User: The target is an Ig-like domain-containing protein from Alphaproteobacteria: MRNSLVFLAPLALAACADDPGESGDAAASVAQSSPASQVSDPQVNRWFYKRATQTVLFGPANSEGIVSLSCNLSLDEDDAMVAFQWLSAAQEGAEETVTVASGDRSVEFAVTGTASALGPDAIWNGEIAANDPAIAFLAAASEPLTFTLGNESVTTPADEAIDRVVTACN

The starting binder is this nanobody: EVQLVESGGGLVQPGGSLRLSCVGSGRFFDFRLLGWYRQAPGQEPEFLARISTKGRTEYADSVKGRFTISRDLAKSTVYLQMDYLKPEDTAVYYCNAQFRGFAGHAWGQGTQVTVSS

Where do they meet?

Reply: With each chain numbered sequentially, the nanobody's CDR2 loop sits against target Leu75 and Asp76. CDR3 lies across the strands bearing target Ser70, Asn72, Ala83 and Asn125, and reaches the loop around Ala117. In CDR1, binder Arg32 forms a salt bridge with target Glu127. All structures and outcomes here are computed, with each swap's effect inferred from a modelled interface rather than measured.

User: What happens with asparagine in place of binder Ser52 and serine in place of Ala103?

Reply: Predicted binding is greatly reduced, and the starting design remains the incumbent. Ser52, in CDR2, touches target Leu75 and hydrogen-bonds to Asp76, while Ala103, in CDR3, rests against target Ala83. Either site may resent a larger or more polar group, but the variant has no reliable placement to inspect.

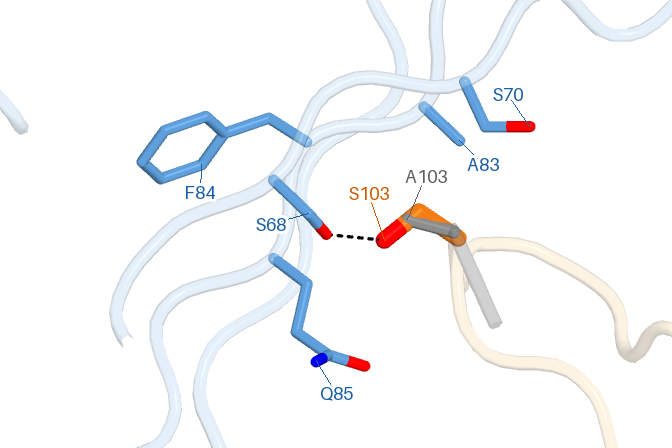
Serine in place of binder Ala103 near target Ser70, Ala83 and Gln85, with the old side chain gray, the new one orange and target residues blue. In every panel, a dashed line is a polar contact in that particular model; the description keeps to bonds found in a majority of the models.

User: And leucine in place of binder Phe102, with methionine in place of Ala103?

Reply: Predicted binding falls sharply, so neither is kept. The Phe102 ring in CDR3 lies against target Thr114, Ala115, Ser116 and Asn125. Leucine offers less surface and methionine needs more room than alanine, though the modelled complex is too uncertain to confirm either explanation.

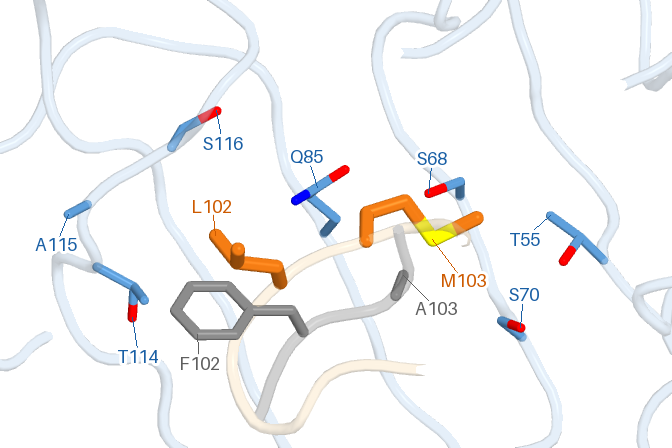
Leucine in place of binder Phe102 and methionine in place of Ala103, near target Ser70, Gln85 and Ser116.

User: What about glutamate in place of binder Phe102 and isoleucine in place of Gly104?

Reply: Predicted binding is improved, and both swaps enter the incumbent. Glu102 gives up much of the ring's packing but still touches target Ser116 and adds a hydrogen bond to the Ala117 backbone. Where Gly104 only grazes target Gln85, isoleucine fits against Gln85 and Leu118. The new polar bond, the added nonpolar surface or both could be responsible.

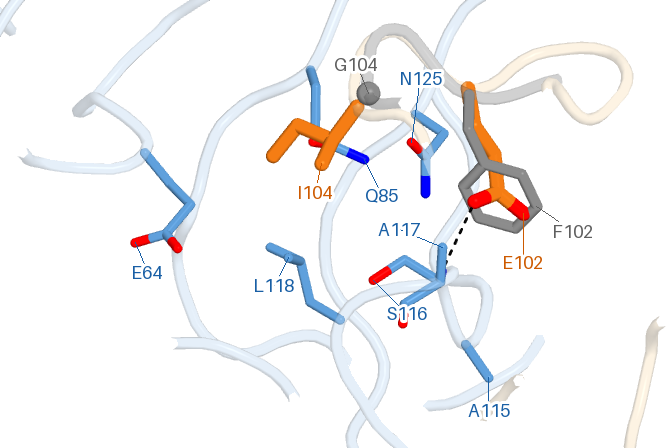
Glutamate in place of binder Phe102 and isoleucine in place of Gly104, with target Gln85, Ser116, Ala117 and Leu118.

User: Methionine in place of binder Ile104, and valine in place of Ala106?

Reply: Predicted binding is essentially unchanged, and the incumbent stands. In a shifted pose, Met104 keeps target Leu118 but loses Gln85. Further along CDR3, Val106 presses against target Ala117 and Leu118, where alanine only skims Ala117. The gain and loss may cancel.

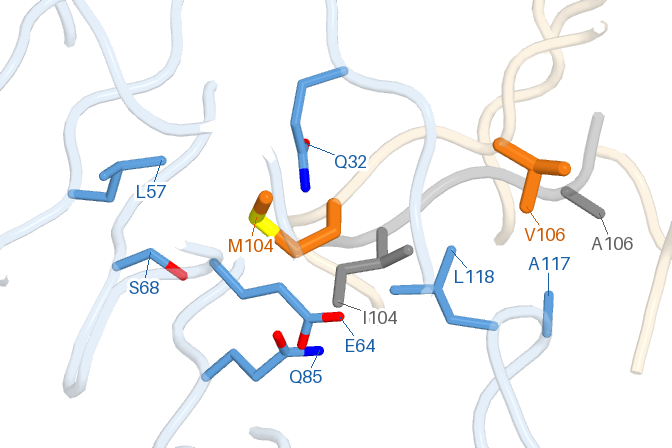
Methionine in place of binder Ile104 and valine in place of Ala106, with target Gln85, Ala117 and Leu118.

User: How does the binder fare with methionine in place of Arg56 and threonine in place of Gly101?

Reply: Predicted binding is much reduced, and both are dropped. In CDR2, Met56 still touches target Leu75 but cannot make arginine's hydrogen bond to its backbone. In CDR3, Thr101 trades glycine's backbone bond with target Glu127 for contact with Thr114 and Asn125. The binder shifts, and its Arg32, Phe99 and Glu102 lose hydrogen bonds to target Asn72.

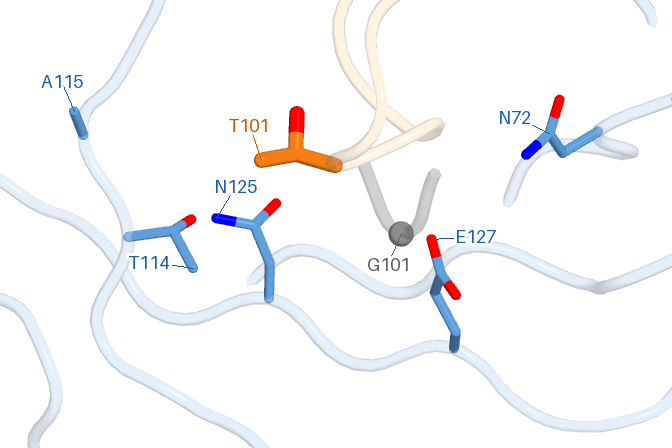
Threonine in place of binder Gly101, with target Asn72, Thr114, Asn125 and Glu127.

User: Phenylalanine in place of binder Gly101, with proline in place of Glu102?

Reply: This pair greatly reduces predicted binding and is discarded. The incumbent's backbone here bonds to target Glu127 and Asn72. A bulky ring beside a rigid proline, which lacks an amide hydrogen, could disrupt that arrangement, but no dependable pose emerges.

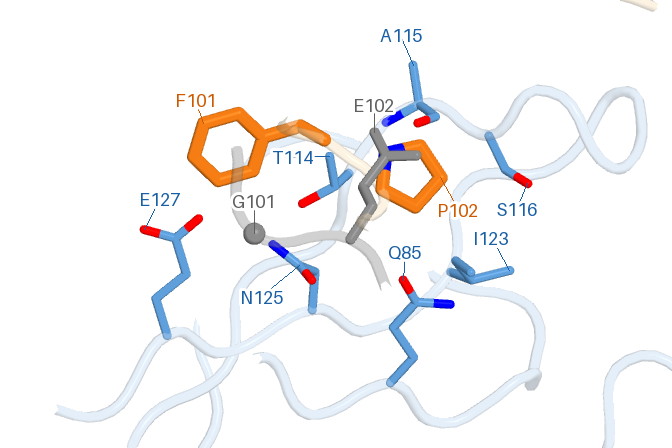
Phenylalanine in place of binder Gly101 and proline in place of Glu102, near target Ser116, Asn125 and Glu127.

User: What comes of leucine in place of binder Phe29 and lysine in place of Arg100?

Reply: Predicted binding improves, making this variant the incumbent. The pose adjusts, and Lys100 in CDR3 settles against target Glu127, which arginine only brushes. A slimmer positive side chain may fit better beside that acid. Neither residue at CDR1 position 29 contacts the target consistently, though an indirect effect remains possible.

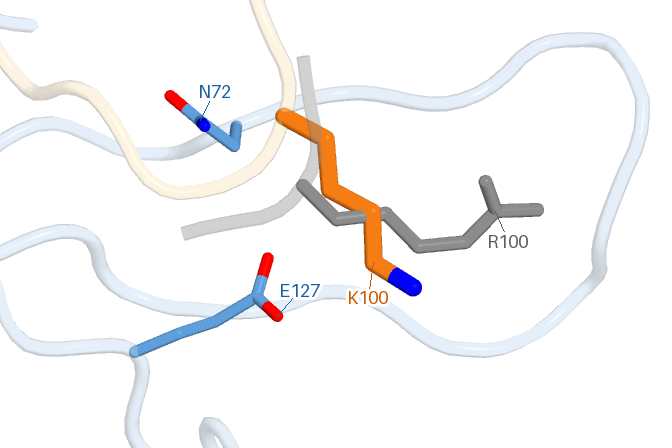
Lysine in place of binder Arg100, with target Asn72 and Glu127.

User: Histidine in place of binder Arg56, and tyrosine in place of Lys100?

Reply: Predicted binding is reduced, so the incumbent holds. His56 preserves arginine's contacts with target Leu75 and adds a hydrogen bond to Asp76. However, Tyr100 loses lysine's contact with target Glu127, and binder Phe99 loses its backbone bond to target Asn72. Removing positive charge near the target's acids may outweigh the gain.

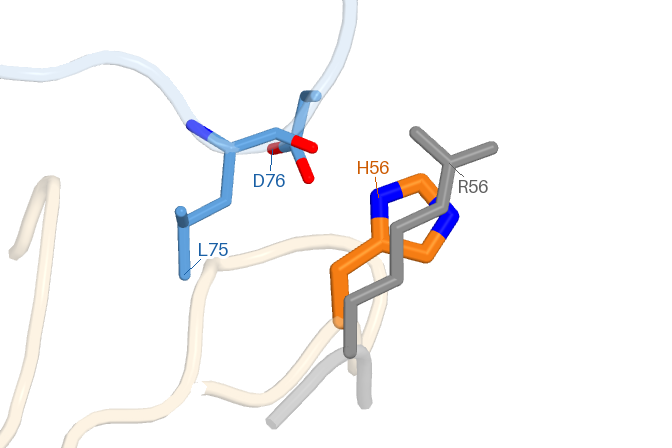
Histidine in place of binder Arg56, with target Leu75 and Asp76.

User: Suppose the binder has leucine in place of Ser52 and asparagine in place of Gly101?

Reply: Predicted binding drops steeply, and neither swap survives. Leucine lacks serine's hydroxyl for bonding to target Asp76, and asparagine adds bulk where glycine's backbone meets target Glu127. These are only plausible causes, since the variant cannot be placed with confidence.

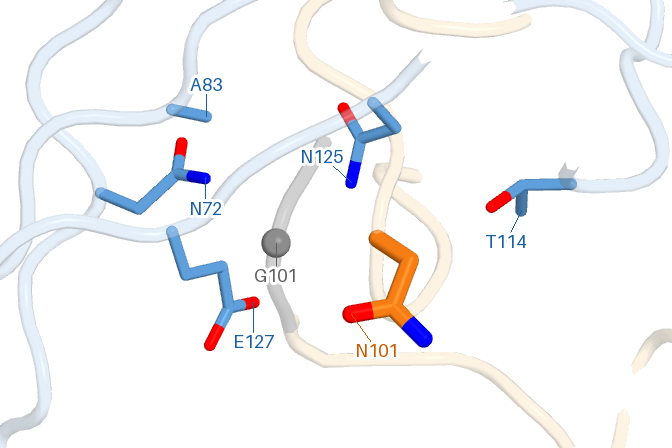
Asparagine in place of binder Gly101, near target Asn72, Asn125 and Glu127.

User: Serine in place of binder Glu58, together with valine in place of Gly101?

Reply: Predicted binding is far weaker, leaving the incumbent as it is. Ser58 in CDR2 touches target Leu75 just as glutamate does. Val101 reaches target Asn125 but forfeits the backbone bond to Glu127, and binder Lys100 loses Glu127 too. As with threonine, a side chain here seems to pull the loop off that residue.

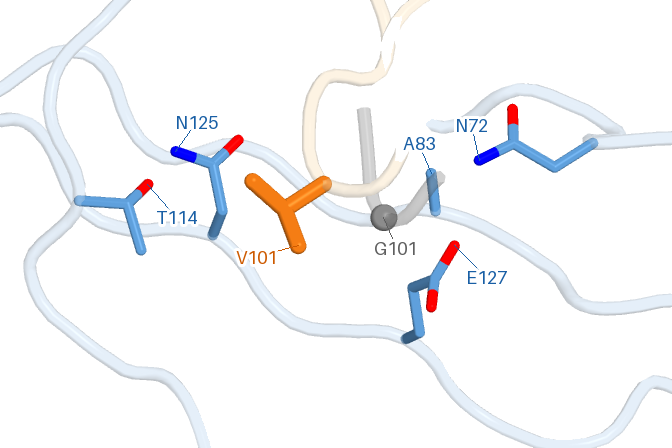
Valine in place of binder Gly101, with target Asn72, Asn125 and Glu127.

User: And arginine in place of binder Ser52, with tryptophan in place of Glu102?

Reply: There is a large reduction in predicted binding, so both are set aside. The modelled pose is unreliable, but these bulky residues may crowd the places where serine bonds to target Asp76 and glutamate to the target Ala117 backbone.

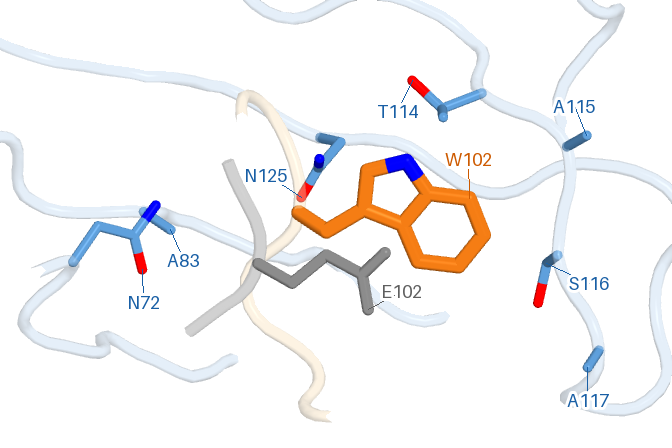
Tryptophan in place of binder Glu102, near target Ser116, Ala117 and Asn125.

User: What about phenylalanine in place of binder Arg27 and glutamine in place of Glu58?

Reply: Predicted binding is greatly reduced, and the incumbent stays. Arg27 in CDR1 only skims target Ala115 to Ala117, and phenylalanine finds no lasting contact. Gln58 still touches target Leu75. These small local differences explain little, although the pose moves, separating binder Lys100 from target Glu127 and binder Phe99's backbone from target Asn72.

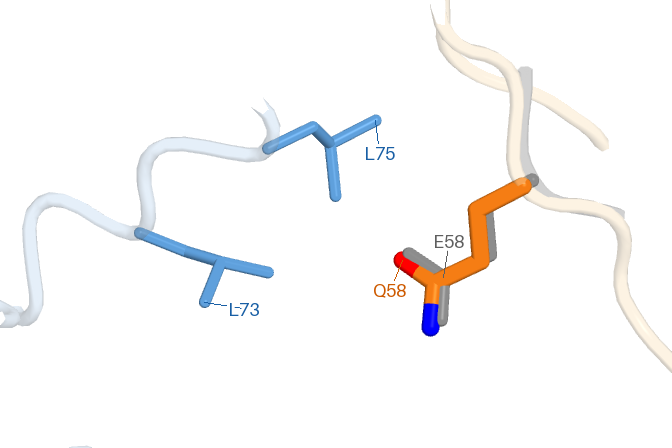
Glutamine in place of binder Glu58, with target Leu73 and Leu75.

User: Tryptophan in place of binder Ser52, and arginine in place of Lys54?

Reply: Predicted binding suffers heavily, and neither is retained. Both original CDR2 residues hydrogen-bond to target Asp76, Lys54 through its backbone. Arginine preserves the charge, so crowding by tryptophan is the likelier cause, but there is no trustworthy pose to check.

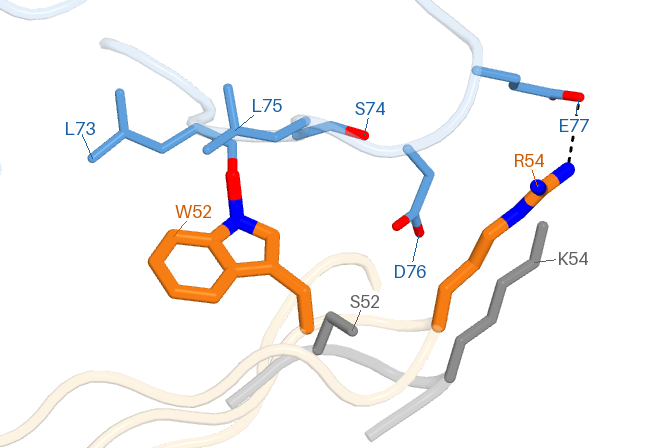
Tryptophan in place of binder Ser52 and arginine in place of Lys54, near target Leu75 and Asp76.

User: Tyrosine in place of binder Arg50, with leucine in place of Lys54?

Reply: The variant is passed over, with predicted binding much reduced. Arg50 in CDR2 lies against target Leu75, and Lys54 against Asp76. Stripping positive charge from beside that acid may be costly, though the variant's position is too uncertain to tell.

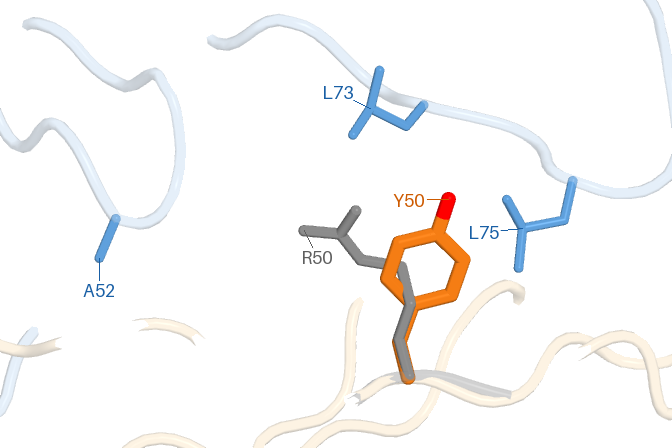
Tyrosine in place of binder Arg50, with the variant laid onto the earlier design's pose near target Ala52, Leu73 and Leu75.

User: What follows from glutamate in place of binder Arg32 and serine in place of Leu33?

Reply: Predicted binding is improved, and both swaps join the incumbent. CDR1 largely lets go: Glu32 loses arginine's salt bridge to target Glu127, and Ser33 loses leucine's contacts with target Leu73 and Leu75. In the shifted pose, however, binder Lys100 takes over the Glu127 salt bridge, and binder Arg50 bonds to the target Leu73 backbone. Releasing CDR1 may let the other loops seat better, even though some bonds to target Asn72 disappear.

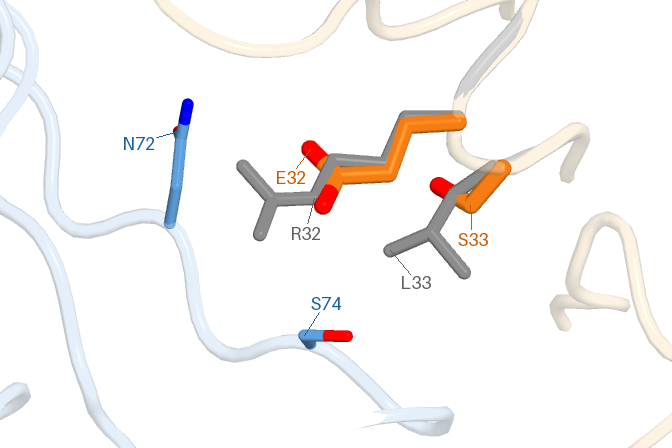
Glutamate in place of binder Arg32 and serine in place of Leu33, with the old binder laid onto the new pose near target Asn72 and Ser74.

User: Glycine in place of binder Asn96, and phenylalanine in place of Ala103?

Reply: Predicted binding declines greatly, so the incumbent remains. At the base of CDR3, Gly96 loses a faint contact with target Thr53. Ala103 nestles against target Ser68, Leu69 and Ala83, whereas phenylalanine keeps Ala83 but reaches toward Asn72 and Glu127. The ring may be too large: the binder shifts, and its Arg56 loses a salt bridge to target Asp76.

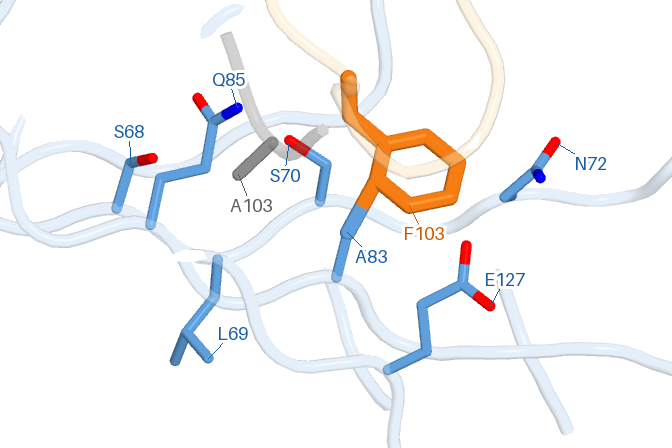
Phenylalanine in place of binder Ala103, with target Ser68, Leu69, Asn72, Ala83 and Glu127.

User: Serine in place of binder Gln98, with tyrosine in place of Lys100?

Reply: Predicted binding is sharply reduced, and neither carries forward. Ser98 in CDR3 loses glutamine's light touch on target Asn72. Uncharged Tyr100 cannot form lysine's salt bridge and scarcely reaches target Glu127, which probably matters more. The pose also moves, breaking binder Arg56's bridge to target Asp76.

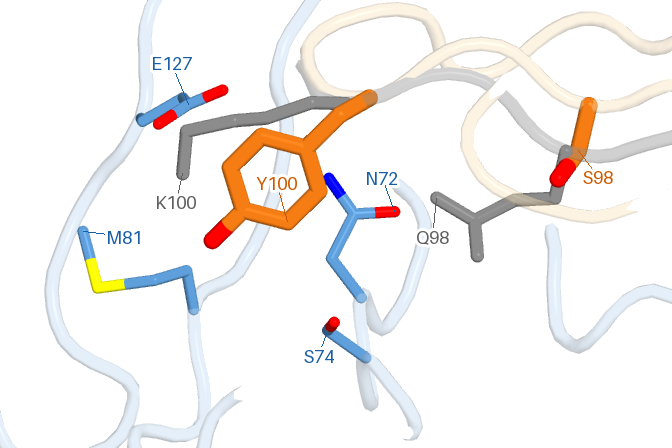
Serine in place of binder Gln98 and tyrosine in place of Lys100, with target Asn72, Ser74 and Glu127.

User: And glutamine in place of binder Glu58, with tyrosine in place of Glu102?

Reply: Predicted binding is reduced, and the incumbent is kept. Gln58 stays against target Leu75. Tyr102 hydrogen-bonds to target Thr114 and the Ala115 backbone and touches Ser116 and Asn125, but lacks glutamate's bond to Ala117. The pose shifts and binder Arg56's bridge to target Asp76 breaks, so the new contacts apparently fail to repay the losses.

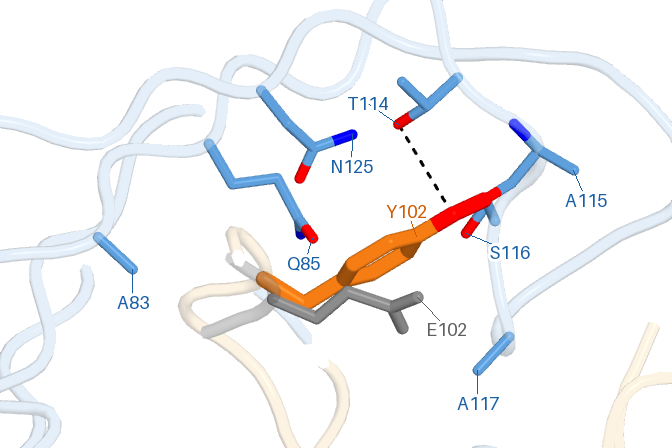
Tyrosine in place of binder Glu102, with target Thr114, Ala115, Ser116, Ala117 and Asn125.

User: Which design is best overall?

Reply: The incumbent carrying Leu29, Glu32, Ser33, Lys100, Glu102 and Ile104 has a confidently modelled interface and greatly improved predicted binding over the start: EVQLVESGGGLVQPGGSLRLSCVGSGRFLDFESLGWYRQAPGQEPEFLARISTKGRTEYADSVKGRFTISRDLAKSTVYLQMDYLKPEDTAVYYCNAQFKGEAIHAWGQGTQVTVSS

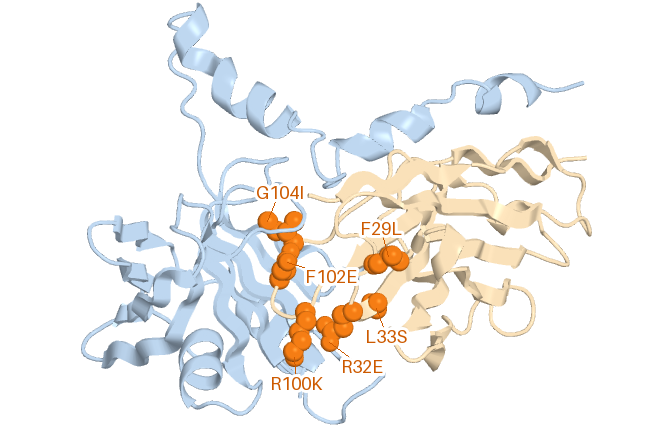
The whole final complex, with the target pale blue, the binder pale orange and side chains that differ from the start as orange spheres.

User: So what does this target want from a binder?

Reply: Every swap comes paired with another, so single-position preferences are inferences. The predictions favor an interface carried by CDR2 and CDR3, with little need for CDR1 contact.

In CDR2, they favor a small Ser52 bonding to target Asp76, surrounded by positive Arg50, Lys54 and Arg56, which cover target Leu75 and Asp76. Glu58 is best left alone, though its contacts do not explain why.

In CDR3, they favor Lys100 paired with target Glu127, glycine at 101, Glu102 bonding to the target Ala117 backbone, a compact Ala103 against target Ala83, and a nonpolar isoleucine, or perhaps methionine, at 104 against target Leu118.

They disfavor anything larger at binder positions 52, 101 or 103, and loss of positive charge near target Asp76 or Glu127. Extra local contacts seem a poor trade when they pull the binder away from those acids.